Scientist: The target is a bacterial polymerase nucleotidyl transferase domain-containing protein, or possibly one domain of it: MMQLSFRILLMTMRPSVALHARRYAVLAATQRFGVSNPRVFGSVLRGTDTEGSDLDLLVDAKPGTTLFDLGGLKDELEEALGITVDVLTPADLPAKFRAAVLAEARAI

The starting binder is a nanobody: EVQLVESGGGLVQPGRSLTLSCAASGFFSSSAIDGWYRQAPGKQRELVAAIFFSYTYYADSVKGRFTISRDNAKNSIYLQMNSLRPEDTALYYCARGVVGNGEIIESYWGQGTQVTVSS

Structure prediction before any mutation:
Amino acid sequence: MMQLSFRILLMTMRPSVALHARRYAVLAATQRFGVSNPRVFGSVLRGTDTEGSDLDLLVDAKPGTTLFDLGGLKDELEEALGITVDVLTPADLPAKFRAAVLAEARAI
Amino acid sequence: EVQLVESGGGLVQPGRSLTLSCAASGFFSSSAIDGWYRQAPGKQRELVAAIFFSYTYYADSVKGRFTISRDNAKNSIYLQMNSLRPEDTALYYCARGVVGNGEIIESYWGQGTQVTVSS
């Protein structure tokens, strides 16, 4: 169970607000973990996110990117933002929803 | 272990509304595909509605009448069924799909809740 040491952002902060406040940290983390083209989708993109919502990110993984890199990115972003972050690649998207997510997603 | 329990079915008159609920226990991921399926007597099970993150899909026969939603905090999935018709009569199942490589690789199903629309 995650201990409350991530409580520097225990506030029920909207993911859109958290992302705006820490955008450069997010971009820097994506570069450090060997992914590119970080985009938001879902509720943050639509402006319908609420306190307790996840931040949903779509990234392009380069050949050779490991699951340790993606897991490390998720962990670092959750610590930096104090919210739950989902990190997906286009290949992770189910076919029924893939085109809609890809067309909607926007660069952070 | 994931368990899904549906509720909210019943006998209703045409044109009325019902809300189906699905209480899930165990593992939850916003990247799962949750859905409602139905099976009428003598017919194959069909997908009625599905939800992935905030994106929704509806069968053409229910578009505009049914709304799927999910409450991640309560690990619950809902189907609001409006303007019910006799052809909506079926056993309704809640399902949760684990996705791998864009495909459902594992599915969990509830026991079903009966919806009967009768004039």

How does it sit on the target?

Colleague: Every structure and outcome here comes from computation, not from measurement. Numbering runs sequentially along each chain, without an antibody scheme.

CDR2 supplies much of the interface. Binder F52 and Y57, with I33 from CDR1, gather around target F97, while binder Y55 reaches from there to target F41, G42, R46, V101 and E104. Binder F53 lies by target D56 and D86, and binder S30 hydrogen-bonds to target D54 and D86. From CDR3, V99 rests on target P94 and G102 bonds to the nearby target backbone. Framework L47 meets target K96.

Scientist: The first round is G102R. The glycine makes backbone hydrogen bonds with target A91 and A95. What happens with arginine?

Colleague: The swap ranks lower than the baseline, our best design so far, and the binder cannot be placed reliably. A long side chain may not fit where the backbones come so close.

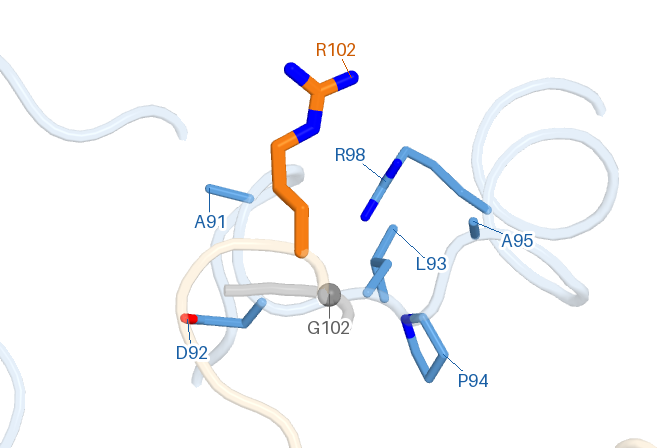
G102R, with the old residue in gray, the new one in orange, and target residues including A91, P94 and A95 in blue. Dashes in these pictures mark polar contacts in a single prediction; a bond that most other predictions lack is treated as absent in the text.

Scientist: Binder F52 rests against target L93, P94 and F97. What does F52M do?

Colleague: The modelled interface deteriorates. No dependable pose emerges, so I can only suggest that, in this design, flexible methionine supports the hydrophobic patch less well than a rigid ring.

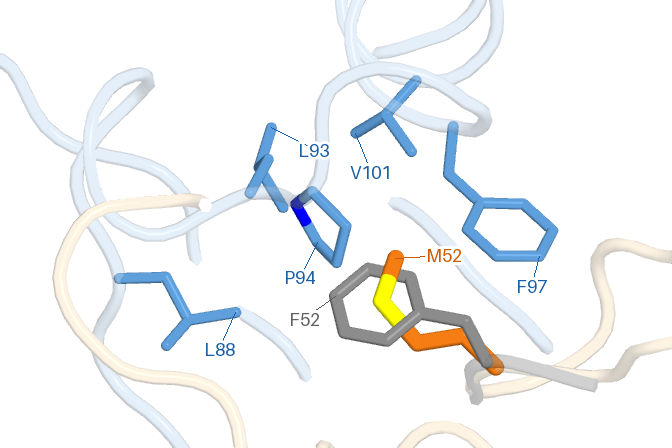
F52M beside target L93, P94 and F97.

Scientist: And F52I, putting a branched side chain against those same residues?

Colleague: It is disfavored by the calculation, and its placement is uncertain. Being hydrophobic is apparently not enough; shape may matter too.

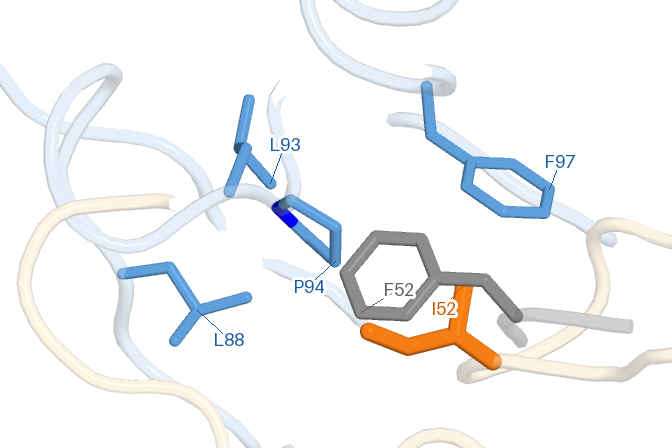
F52I with target L88, L93, P94 and F97.

Scientist: What about G102W, at the glycine bonded to target A91 and A95?

Colleague: That is predicted to destabilize the complex. There is no trustworthy pose to inspect, but tryptophan could crowd the target backbone, or the binder's loop may need a conformation that glycine adopts more easily.

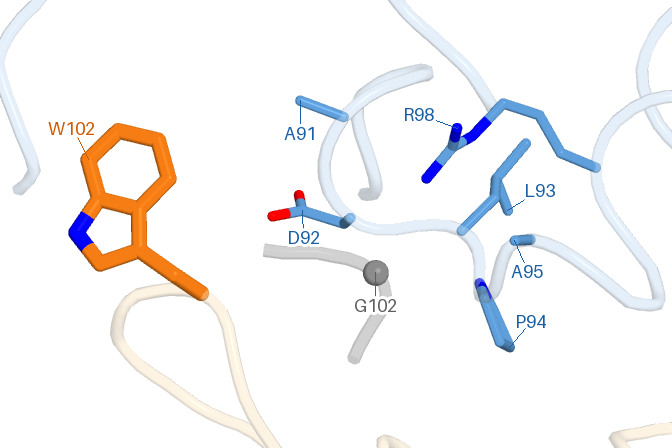
G102W laid onto the earlier design's pose, near target A91, P94 and A95.

Scientist: Binder F53 touches target F41, D56, D86 and L88. How does F53H fare?

Colleague: It ranks about level, so the baseline stays. Histidine keeps contact with target F41 and D56 and adds a hydrogen bond to D56, but leaves D86 and L88. The gain and losses may cancel.

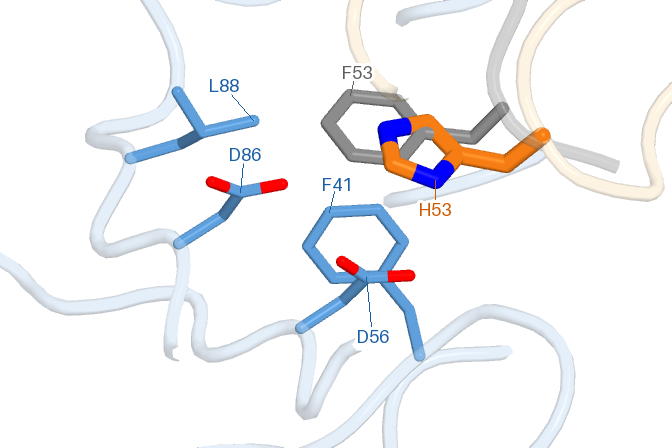
F53H among target F41, D56, D86 and L88.

Scientist: Binder A32 has no consistent contact with the target. What comes of A32S?

Colleague: The ranking hardly moves, and the swap is not kept. Serine finds no steady partner either, which probably explains the indifference.

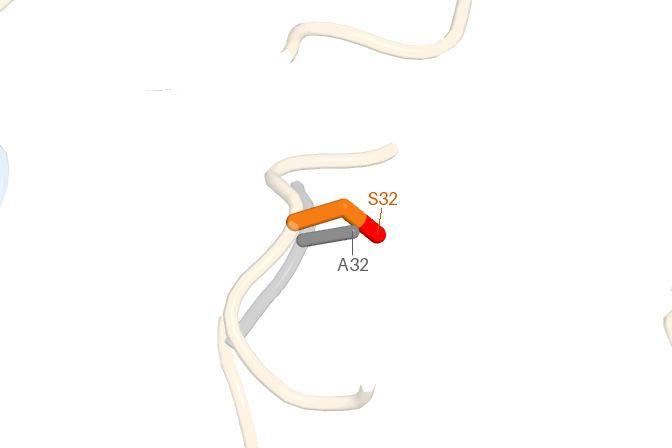
A32S, with no target residue close enough to draw.

Scientist: F52H offers a different ring to target L93, P94 and F97. How does it compare?

Colleague: It ranks lower, with no reliable binding geometry. Histidine is smaller and more polar than phenylalanine, plausibly a poor match for these nonpolar side chains.

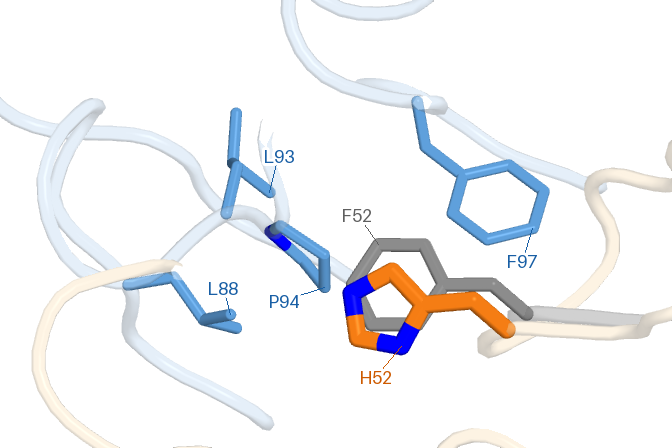
F52H near target L93, P94 and F97.

Scientist: Binder S54 hydrogen-bonds to target R46 through both its backbone and its side chain. What does S54V do?

Colleague: The modelled interface improves, and this becomes the baseline. Valine gives up the side-chain bond but keeps the backbone one, and it nestles against target G42 and R46. That packing seems to be worth more than the hydroxyl, which water could also satisfy.

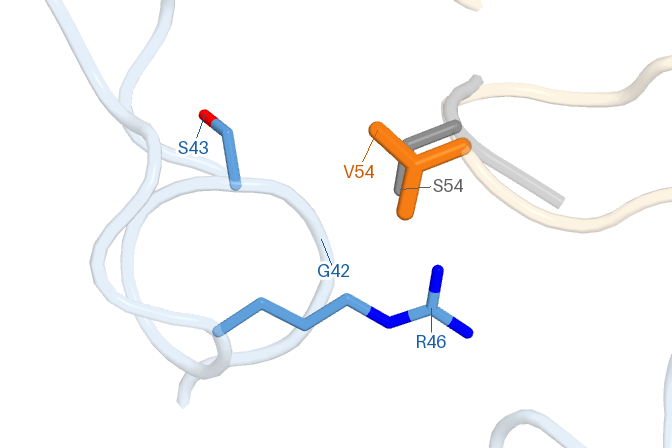
S54V beside target G42, S43 and R46.

Scientist: Next is F53R, replacing the ring that lies against target F41, D56, D86 and L88. What is the result?

Colleague: It is predicted to stabilize the complex and is carried forward with S54V. Arginine loses the contacts with target F41 and L88 but forms salt bridges with D56 and D86. A positive charge likely suits that acidic pair better than a nonpolar ring. Binder G102 also regains a backbone bond to target A95 seen in the starting design.

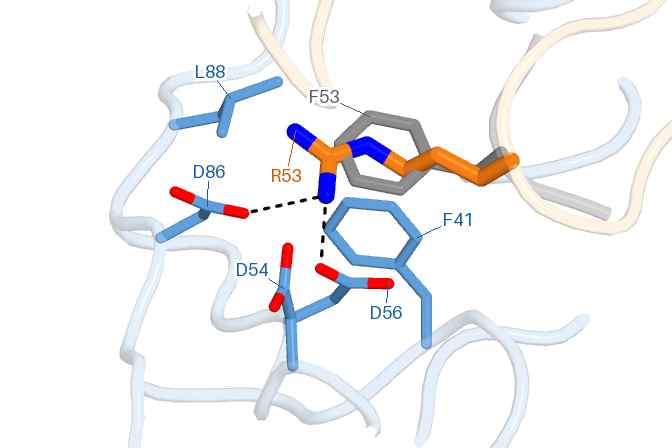
F53R with target F41, D54, D56, D86 and L88.

Scientist: Binder G97, in CDR3, has no steady target partner. How does G97D turn out?

Colleague: The calculation favors it, so it joins the baseline. The contacts do not explain why: aspartate has no steady target partner either, and binder S30 loses its hydrogen bond to target D54. An effect on loop shape is only a guess.

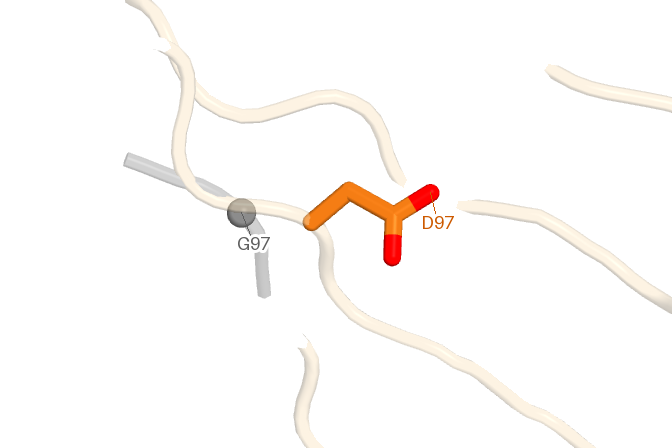
G97D, with no target residue near enough to show.

Scientist: Binder R53 now pairs with target D56 and D86. What happens with R53M?

Colleague: The design ranks lower. Methionine touches target F41 and D56 but cannot form the salt bridges, and their loss is the likely cost.

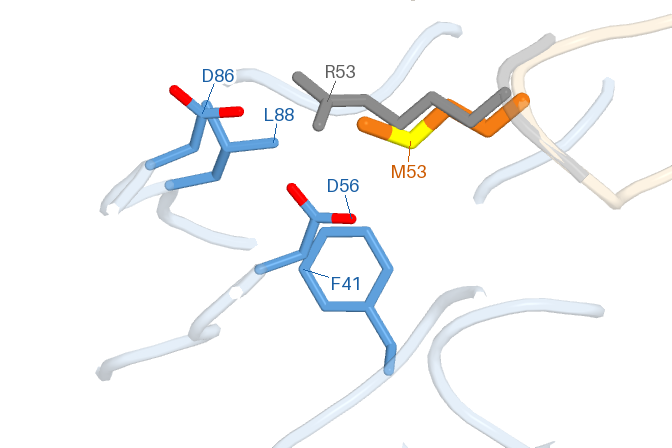
R53M near target F41, D56 and D86.

Scientist: What does F52M do on this baseline, where the ring still meets target L93, P94 and F97?

Colleague: This time the ranking is essentially unchanged, and phenylalanine stays. Methionine holds target P94 and F97 but not L93. Binder S30 recovers its bond to target D54, while binder G102 loses its bond to target A95. The swaps adopted since the earlier attempt may make the interface more forgiving.

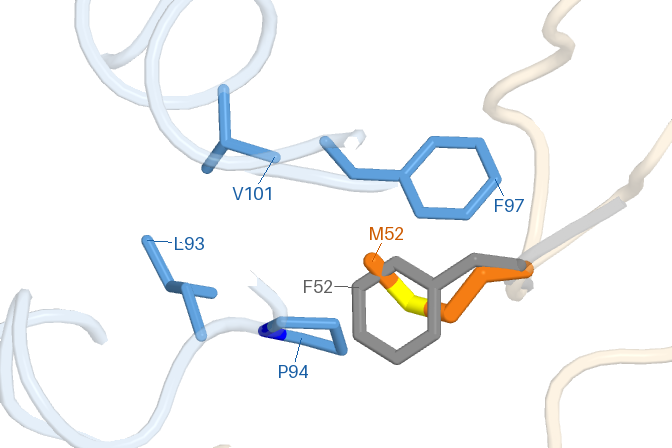
F52M alongside target L93, P94, F97 and V101.

Scientist: Binder Y57 leans on target K96 and F97. And Y57V?

Colleague: The calculation has no clear preference, so the baseline stands. Valine still reaches target F97, though both it and binder L47 lose touch with target K96. That suggests the lysine contacts contribute little.

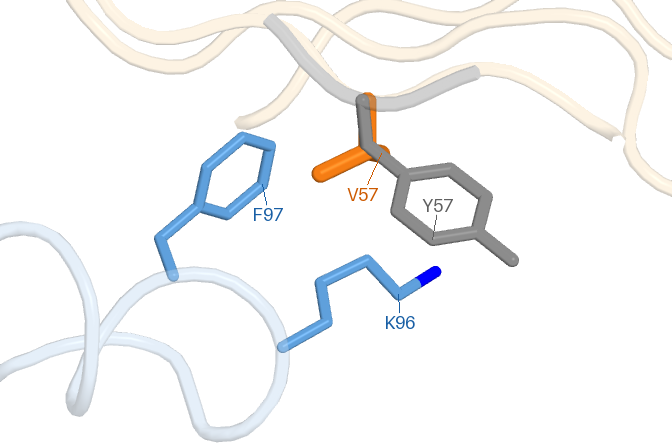
Y57V beside target K96 and F97.

Scientist: How about F52V, at the ring facing target L93, P94 and F97?

Colleague: The modelled interface deteriorates sharply, and no convincing pose remains. Short, branched valine probably cannot span a space that phenylalanine, or methionine on this baseline, can fill.

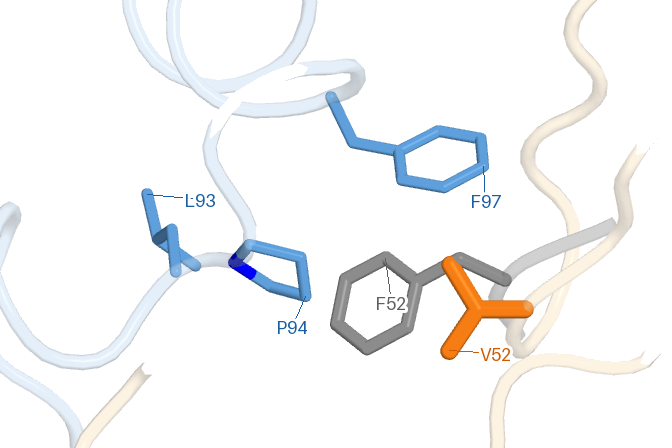
F52V with target L93, P94 and F97.

Scientist: G102M replaces the glycine bonded to the backbone of target A91 and A95. Where does it rank?

Colleague: Far lower. Methionine lies against target A91 and D92, but the backbone bonds disappear. Binder I33 also loses target F97, although binder S30 regains its bond to target D54. As with arginine and tryptophan, the added side chain may prevent a close backbone approach.

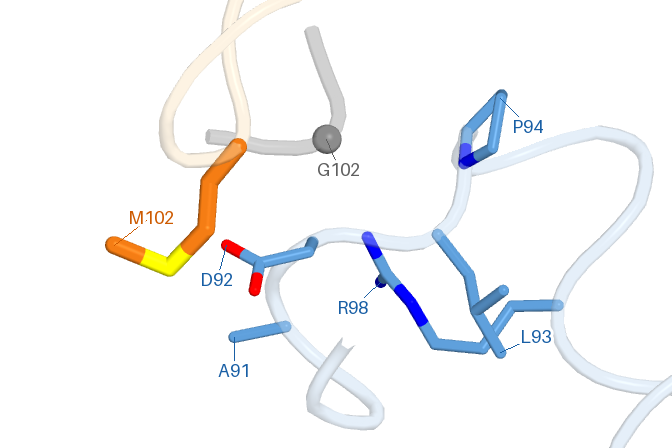
G102M near target A91, D92 and P94.

Scientist: Binder Y55 contacts target F41, G42, R46, F97, V101 and E104, hydrogen-bonding to E104 and the G42 backbone. What follows from Y55V?

Colleague: It is predicted to destabilize the complex greatly. Valine retains only the contact with target F97. Tyrosine appears to tie separate stretches of the target together, using reach and hydrogen bonding that valine's side chain lacks.

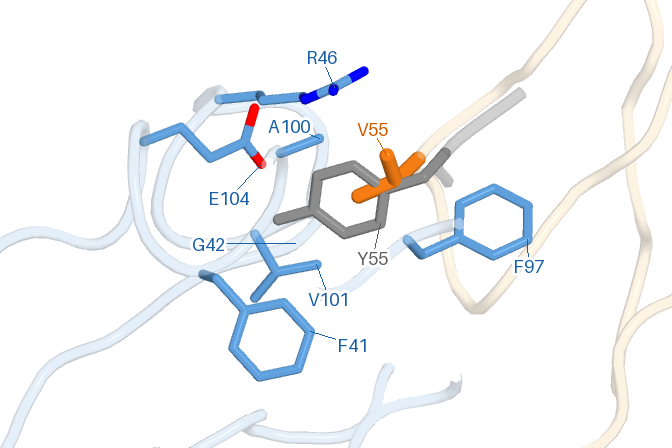
Y55V among target F41, G42, R46, F97, V101 and E104.

Scientist: In this baseline, binder V54 sits against target G42, S43 and R46, with a backbone bond to R46. What about V54K?

Colleague: The calculation strongly disfavors it. Lysine only grazes target S43 and R46, and the backbone bond is gone. Its length, and a positive charge next to the target's arginine, probably both work against it.

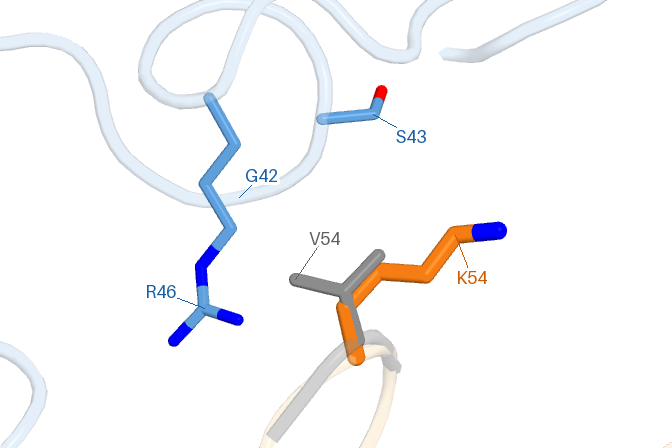
V54K beside target G42, S43 and R46.

Scientist: And R53Y, replacing the arginine salt-bridged to target D56 and D86?

Colleague: It ranks about the same, and arginine is retained. Tyrosine rests on target F41 and D56 and hydrogen-bonds to D86, while binder G102 loses its bond to target A95. Charge therefore seems dispensable if packing and a polar bond replace it. Arginine and tyrosine both bond to target D86, which phenylalanine, histidine and methionine do not.

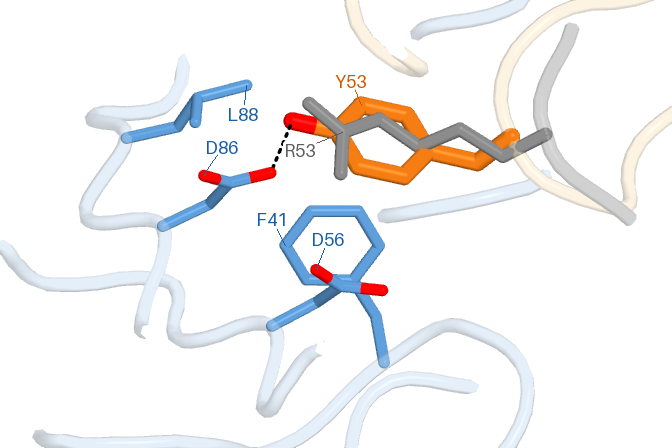
R53Y with target F41, D56, D86 and L88.

Scientist: Which design comes out best overall?

Colleague: The one carrying F53R+S54V+G97D. It ranks far higher than the start, with moderate confidence in its predicted interface. Its sequence is: EVQLVESGGGLVQPGRSLTLSCAASGFFSSSAIDGWYRQAPGKQRELVAAIFRVYTYYADSVKGRFTISRDNAKNSIYLQMNSLRPEDTALYYCARDVVGNGEIIESYWGQGTQVTVSS

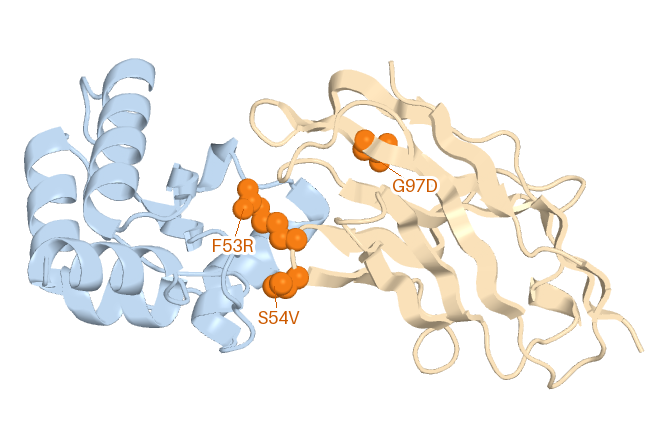
The final complex, with the target pale blue, the binder pale orange and the side chains of F53R+S54V+G97D as orange spheres.

Scientist: So what does this target want from a binder?

Colleague: The predictions favor an interface built on CDR2. They prefer phenylalanine at binder position 52, against target L93, P94 and F97, and tyrosine at 55, reaching from target G42 to E104. At binder position 53 they favor a side chain that engages target D56 and bonds to D86, whether arginine or tyrosine. At 54 they favor compact valine, with its backbone bonded to target R46. In CDR3 they prefer glycine at 102 for backbone pairing and, for unclear reasons, aspartate at 97. The binder tolerates serine at 32 and valine at 57.

The predictions argue against bulky residues at binder position 102, valine at 55, lysine at 54 and methionine in place of arginine at 53. At 52 they disfavor isoleucine, valine and histidine, and tolerate methionine only with the adopted swaps in place.